# A minibinder against the hydrogenase maturation peptidase HycI

The surface covered by the binder in this study lay on HycI, a hydrogenase maturation peptidase from Bacillota. It consisted of two helical stretches and a short loop, with aliphatic and aromatic side chains lying among charged and polar ones. All structures and binding outcomes described here were predicted from models of the target–binder complex, and none was measured.

Target sequence: MKVVNEFLNLLQGGNKIAFLGVGAPLRADDSIGLYIVSELEKKLKKDSKREYLFCLGELAPENFSGMIRRWSPSHVVIVDAAEIEGEPGSFSLIPSDKIEGASFSTHILPLKILVDYFKQTIGCQIIIVGVRPKLLEFAYPVTDKVKNAADQFICEICEKL

Starting binder, 63 residues: MDELDYEIFRQIIYQEYGAEALARFPEEELRRSLSGLDFDESMDLAEIVRALRERAEELIRSQ

Computed backbone of the complex, before any changes:
Amino acid sequence: MKVVNEFLNLLQGGNKIAFLGVGAPLRADDSIGLYIVSELEKKLKKDSKREYLFCLGELAPENFSGMIRRWSPSHVVIVDAAEIEGEPGSFSLIPSDKIEGASFSTHILPLKILVDYFKQTIGCQIIIVGVRPKLLEFAYPVTDKVKNAADQFICEICEKL
Amino acid sequence: MDELDYEIFRQIIYQEYGAEALARFPEEELRRSLSGLDFDESMDLAEIVRALRERAEELIRSQ
Repeated sequence: MKVVNEFLNLLQGGNKIAFLGVGAPLRADDSIGLYIVSELEKKLKKDSKREYLFCLGELAPENFSGMIRRWSPSHVVIVDAAEIEGEPGSFSLIPSDKIEGASFSTHILPLKILVDYFKQTIGCQIIIVGVRPKLLEFAYPVTDKVKNAADQFICEICEKL
Repeated sequence: MDELDYEIFRQIIYQEYGAEALARFPEEELRRSLSGLDFDESMDLAEIVRALRERAEELIRSQ
């Protein structure tokens, strides 16, 4: 995936990477950020060059703000469903200055507030991974199309990171 | 942090009390309502949100 090479370029030089999954656990593809972060926790190899922190923020990712700040990462990677261009399962890296132009999963605070908090209190690099959803209905699983695209992203990250 | 606190405050009022409630307060009044709150850089975002929710409740109740 082209987005994987862009993602890996943004992580160059990073030694402490916090992954924060955002989304509604029970609303189909709105949970895709949680799925991705959970699978990365299971599959990313532990190595001596990097440390990882994995947080399943669900609908209140700000609850992990203190844990992440105290851990003091070089990078925070936020993974969320987003109404980006392309087919369902399309991935995009969303620049932090373009957050207001994108529609993310529903939660009380806009994602921009969380990003500004991390920038102001940690000064780390922020990477926002958006995934185009197909279905957002309550009590449905992640759709096959979105899950298969996510599995490809996870596989490539684990091979190349 | 003053602009971030203001944005969080607006969002809390909008999300918990609705757009009509937020529209009752000019920006300068909202900023005055935040006067005296002092959040340091060591506070978690969840702590800031909790304090701002309490202030929003006070403001709404004063109507």

In the starting model, the binder's first helix lay along the target's Ile108, Pro110, Ile113, Asp116, Tyr117 and Gln120. The loop leading into its fourth helix, together with the start of that helix, met a patch that included the target's Glu62, Ser65, Gly66, Arg69 and Arg70. All replacements were made in the binder, and each mutant was compared with the parent sequence, meaning the best design up to that point.

## 1. Asp44 to Asn, Ala46 to Asn

Replacing both Asp44 and Ala46 with Asn was predicted to be damaging. Asp44 had rested on the target's Gly66 and formed salt bridges with Arg69 and Arg70, while Ala46 had touched the target's Glu62. The mutant could not be placed reliably. Lost charge or crowding at position 46 may have been responsible, and the starting sequence remained the parent.

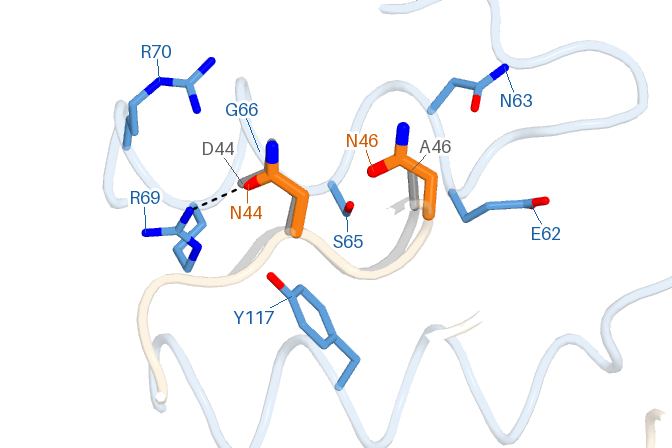
Asp44 to Asn and Ala46 to Asn near the target's Glu62, Gly66, Arg69 and Arg70, with old side chains gray, new ones orange and target residues blue. These views use one predicted model apiece and draw its polar contacts as dashes; some don't hold up in repeat predictions, and the text doesn't count them.

## 2. Gln11 to Tyr, Leu45 to Ser

With Gln11 changed to Tyr and Leu45 to Ser, the modelled interaction became much weaker. Gln11 had lain against the target's Pro110 and Ile113, and Leu45 among its Glu62, Ile113, Leu114 and Tyr117. No dependable binding mode emerged. A small, polar serine would probably leave that largely hydrophobic hollow unfilled, though the tyrosine may also have contributed.

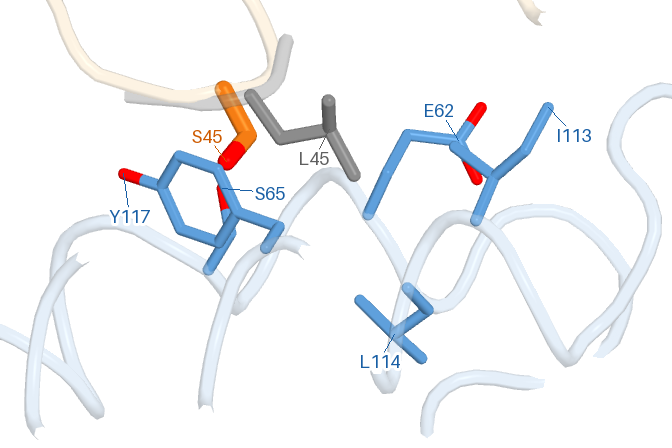
Leu45 to Ser, superimposed on the parent's pose, with the target's Ile113, Leu114 and Tyr117.

## 3. Glu7 to Tyr, Gln11 to Leu

The pairing of Glu7 to Tyr with Gln11 to Leu had a negative predicted effect. Glu7 had been close to the like charge of the target's Asp116, so removing it might have helped. Yet with two more hydrophobic side chains on the first helix, the binder's position became uncertain, and the old contacts offered no clear reason.

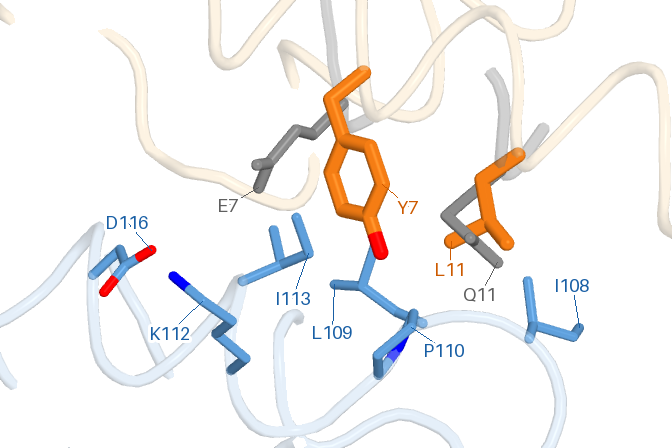
Glu7 to Tyr and Gln11 to Leu beside the target's Pro110, Ile113 and Asp116.

## 4. Ser42 to Thr, Asp44 to Phe

Ser42 to Thr, combined with Asp44 to Phe, was computed to be highly unfavorable. The backbone of Ser42 had been hydrogen-bonded to the target's Arg69, and the mutant gave no trustworthy complex. An aspartate just before a helix often caps its exposed backbone amides. Phenylalanine could not do so, and may also have been too bulky against the target's Gly66.

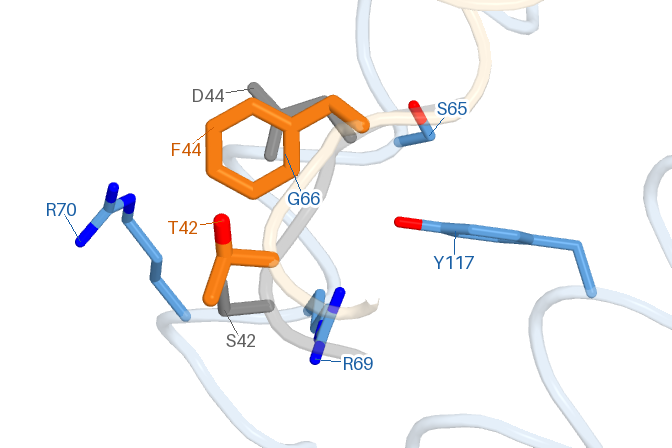
Ser42 to Thr and Asp44 to Phe near the target's Gly66, Arg69 and Arg70.

## 5. Ile8 to Thr, Gln11 to His, Phe39 to Ile

The three replacements Ile8 to Thr, Gln11 to His and Phe39 to Ile were together predicted to be advantageous. Thr8 kept the contact with the target's Ile113, His11 kept those with Pro110 and Ile113, and position 39 stayed off the interface. The backbone hydrogen bond to the target's Arg69 passed from Ser42 to Glu41, and Asp44 lost both salt bridges, which suggested that they were dispensable. No single replacement could be credited, and all three entered the parent sequence.

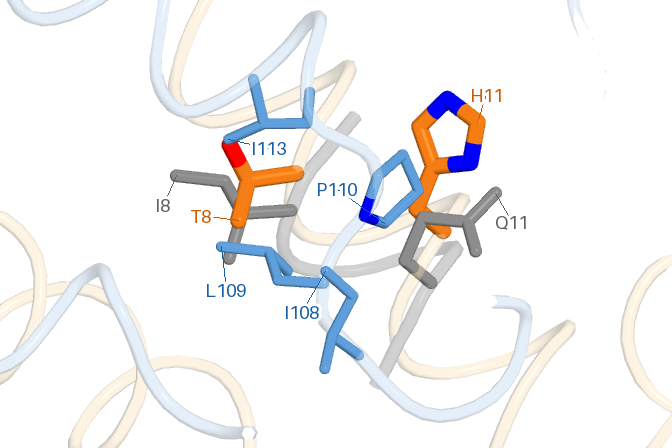
Ile8 to Thr and Gln11 to His beside the target's Pro110 and Ile113.

## 6. Glu7 to Asp, Pro26 to Ser, Leu34 to Val

Changing Glu7 to Asp, Pro26 to Ser and Leu34 to Val was predicted to be tolerated, with essentially no gain or loss. The shorter Asp7 no longer approached the target's Asp116 and only grazed Ile113, while the other two positions made no lasting contact. Ser42 regained its bond to the target's Arg69. These adjustments apparently mattered little or cancelled out, and the parent was retained.

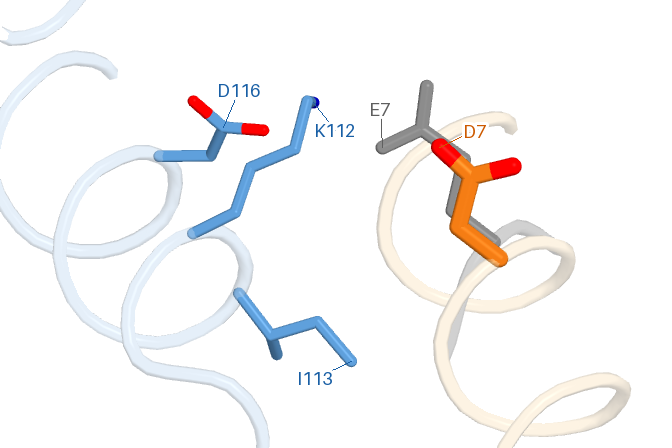
Glu7 to Asp near the target's Lys112, Ile113 and Asp116.

## 7. Asp44 to Asn, Ile48 to Val

When Asp44 became Asn and Ile48 became Val, the predicted effect was strongly negative. Asn44 still lay on the target's Gly66, but Val48 lost the light touch that isoleucine had made with Tyr117. Met43 also lost its backbone hydrogen bond to the target's Tyr117, and Leu45 its contact with Ile113. Two conservative replacements thus seemed to loosen their neighbors, perhaps through a weaker helix cap and a missing methyl group.

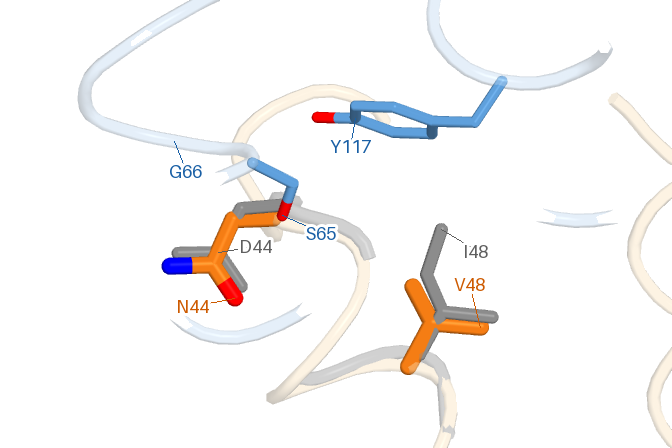
Asp44 to Asn and Ile48 to Val with the target's Ser65, Gly66 and Tyr117.

## 8. Leu4 to Phe, Leu45 to Met

Leu4 to Phe with Leu45 to Met was predicted to be severely damaging. Leu4 had packed against the target's Ile113, Asp116, Tyr117 and Gln120. Leu45, whose contacts now included the target's Leu109, had also made a backbone hydrogen bond to Ser65. The mutant found no convincing fit although both side chains remained hydrophobic, suggesting that shape mattered at one or both sites.

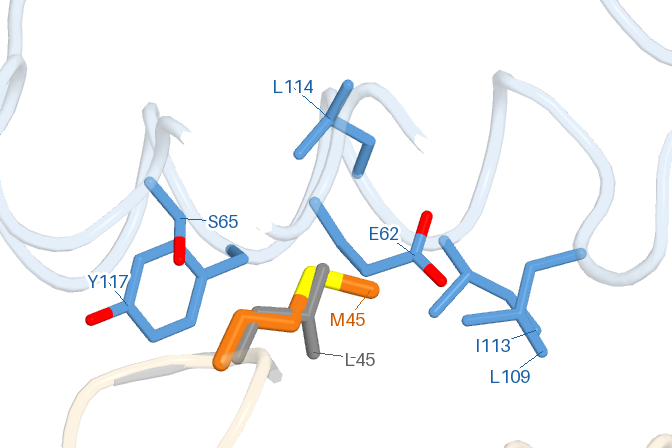
Leu45 to Met among the target's Leu109, Ile113, Leu114 and Tyr117.

## 9. Asp2 to Glu, Leu37 to Ala

The modelled interaction grew stronger on replacement of Asp2 with Glu and Leu37 with Ala. Neither position contacted the target steadily before or after, but the binder's Met1 gained a backbone hydrogen bond to the target's Gln120. Glutamate suits a helix better than aspartate and may have steadied this end of the chain, although its part could not be separated from that of Ala37. Both were carried forward.

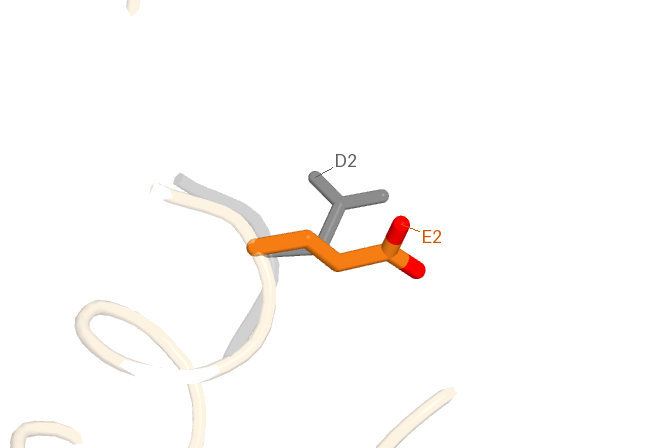
Asp2 to Glu, with no target residue near enough to be drawn.

## 10. Leu4 to Lys, Asp44 to Trp

A large loss in predicted binding followed Leu4 to Lys and Asp44 to Trp. The binder had no well-defined placement. Lysine brought a charge to a position that had covered the target's Ile113 and Tyr117, while tryptophan put a large ring system where a small side chain had met its Gly66. Either mismatch might have sufficed.

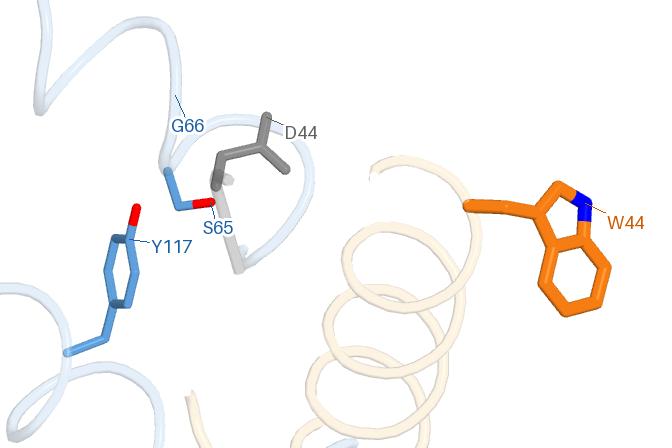
Asp44 to Trp, overlaid on the parent's pose, near the target's Ser65, Gly66 and Tyr117.

## 11. Leu4 to Glu, Glu7 to Pro, Met43 to Val

The combination of Leu4 to Glu, Glu7 to Pro and Met43 to Val was computed to be very unfavorable. With no reliable complex, the causes could only be inferred. Glu4 would face the target's acidic Asp116, and Pro7 would interrupt the first helix. The β-branched Val43 might have distorted a backbone that had bonded to the target's Arg69 and Tyr117.

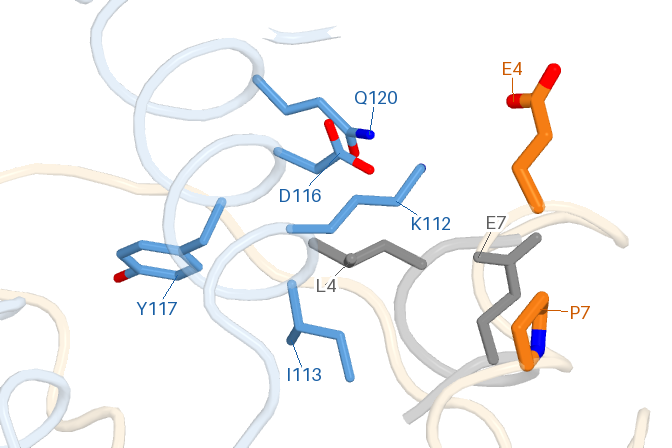
Leu4 to Glu and Glu7 to Pro, superimposed on the parent's pose, beside the target's Ile113, Asp116 and Tyr117.

## 12. Glu41 to Arg, Ile48 to Val

Glu41 to Arg, together with Ile48 to Val, weakened the modelled interaction. Despite the charge reversal, position 41 kept its backbone hydrogen bond to the target's Arg69. Val48 lost contact with the target's Tyr117, and the bond from Met43 to that tyrosine disappeared too. Both losses had also occurred in mutant 7, which pointed toward the shared valine without proving it responsible.

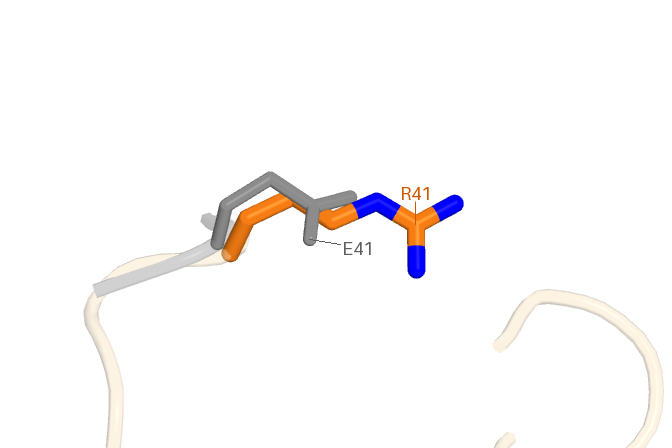
Glu41 to Arg, which has no target residue within drawing range.

## 13. Thr8 to Pro, Gln15 to Phe

Replacing Thr8 with Pro and Gln15 with Phe had a markedly negative predicted effect. Thr8 had touched the target's Ile113, whereas Gln15 no longer had a steady partner. The mutant's position was unresolved. Proline lacks the amide hydrogen needed within a helix and was the likelier culprit.

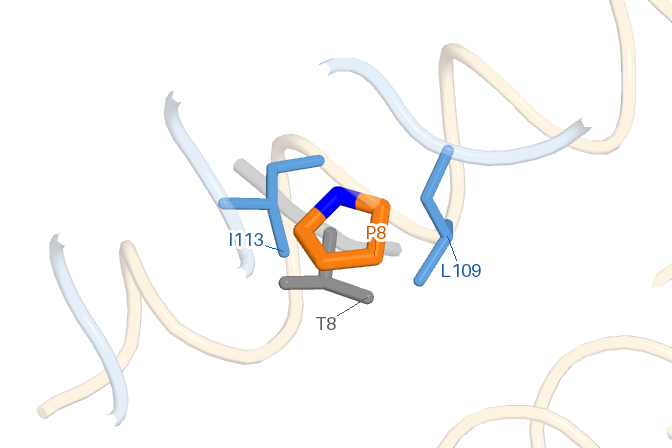
Thr8 to Pro near the target's Leu109 and Ile113.

## 14. Leu4 to Phe, Leu45 to Val

With Leu4 changed to Phe and Leu45 to Val, the modelled interaction was far weaker. Again no credible arrangement was found. Valine may have been too short for the hollow lined by the target's Leu109, Ile113, Leu114 and Tyr117. However, Phe4 was shared with mutant 8 and could have accounted for both results.

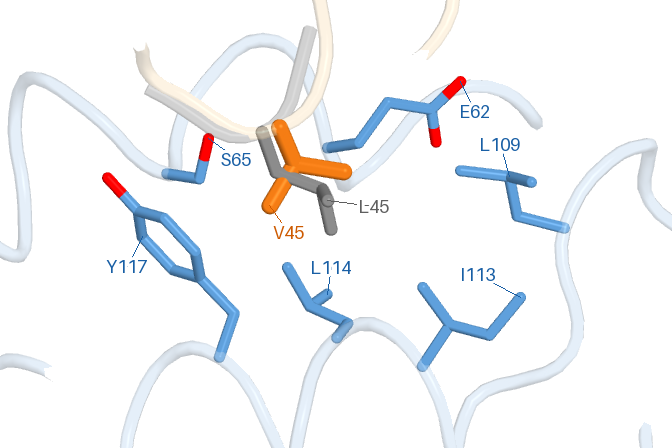
Leu45 to Val among the target's Leu109, Ile113, Leu114 and Tyr117.

## 15. Gln15 to Val, Val49 to Gln

Gln15 to Val and Val49 to Gln were jointly computed to be unfavorable. Position 15 remained out of steady contact. Val49 had packed against the target's Leu109, whereas Gln49 merely brushed Glu62, Ile108 and Leu109, and the binder's Ile48 came away from the target's Tyr117. A flexible, polar side chain seemed a poor substitute for compact hydrophobic packing.

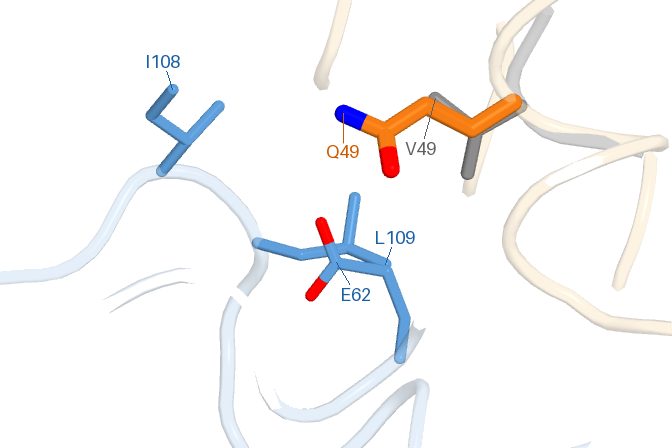
Val49 to Gln beside the target's Glu62, Ile108 and Leu109.

## 16. His11 to Glu, Ala46 to Leu, Val49 to Ile

The mutant carrying His11 to Glu, Ala46 to Leu and Val49 to Ile was predicted to bind much more weakly. Its placement was doubtful. Glutamate put a charge where histidine had lain on the target's nonpolar Pro110 and Ile113, while the larger residues at 46 and 49 may have crowded its Glu62 and Leu109.

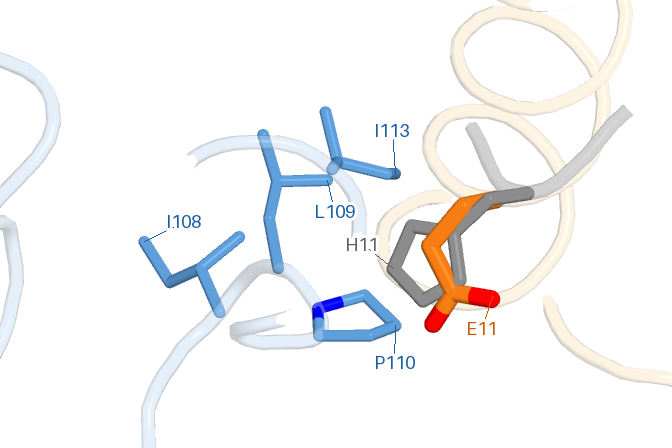
His11 to Glu near the target's Ile108, Pro110 and Ile113.

## 17. Leu34 to Ile, Glu41 to Ser

The predicted effect of Leu34 to Ile with Glu41 to Ser was positive. Position 34 stayed away from the target, and Ser41 made the same backbone hydrogen bond to the target's Arg69 as glutamate and arginine had. Leu4 even lost its contact with the target's Ile113, so the contacts did not explain the gain. Both replacements were kept.

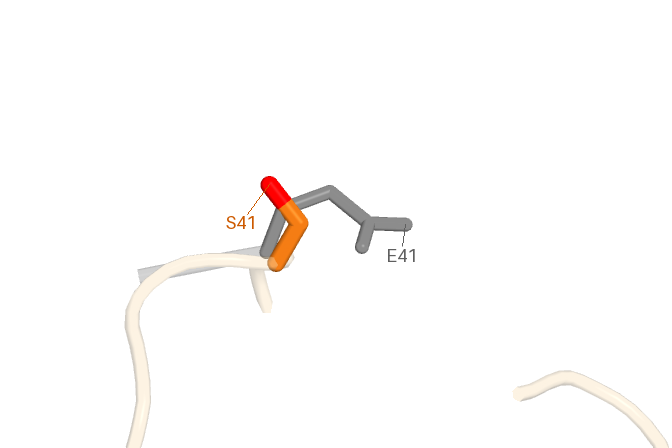
Glu41 to Ser, with no target residue close enough to appear.

## What the target wants from a binder

Mutant 17 was the best design overall, with a confidently modelled interface and predicted binding far better than at the start. It combined Asp2 to Glu, Ile8 to Thr, Gln11 to His, Leu34 to Ile, Leu37 to Ala, Phe39 to Ile and Glu41 to Ser.

Final sequence: MEELDYETFRHIIYQEYGAEALARFPEEELRRSISGADIDSSMDLAEIVRALRERAEELIRSQ

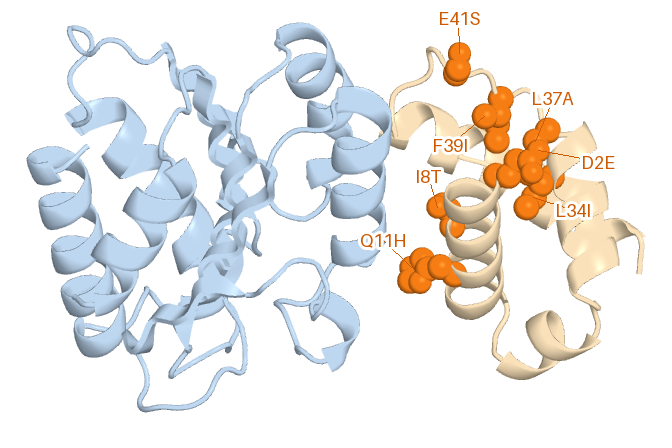
The final complex, with the target pale blue, the binder pale orange and side chains that differ from the start shown as orange spheres.

The predictions favored a hydrophobic center, with the binder's Leu45 set among the target's Leu109, Ile113, Leu114 and Tyr117, supported by Ile48 on Tyr117 and Val49 on Leu109. Beside it, they favored the small Asp44 and Ala46 against the target's Gly66 and Glu62. Backbone hydrogen bonds secured this region, linking the binder's Ser41 and Met43 to the target's Arg69, Met43 to Tyr117, and Leu45 to Ser65.

At the other end, the favored design placed Met1 against the target's Tyr117, Gln120 and Thr121, and Leu4 against Asp116 and Tyr117. The binder's His11 combined packing on the target's Pro110 with a hydrogen bond to the backbone of Ile108.

Because replacements always came in groups, these preferences remained inferences. The predictions argued against proline within the first helix, charged or aromatic residues at position 4, any of the tested substitutes for Leu45 or Asp44, added bulk at 46, a shorter side chain at 48 and a polar one at 49. They favored leaving the central packing intact while varying its periphery and the positions outside the interface.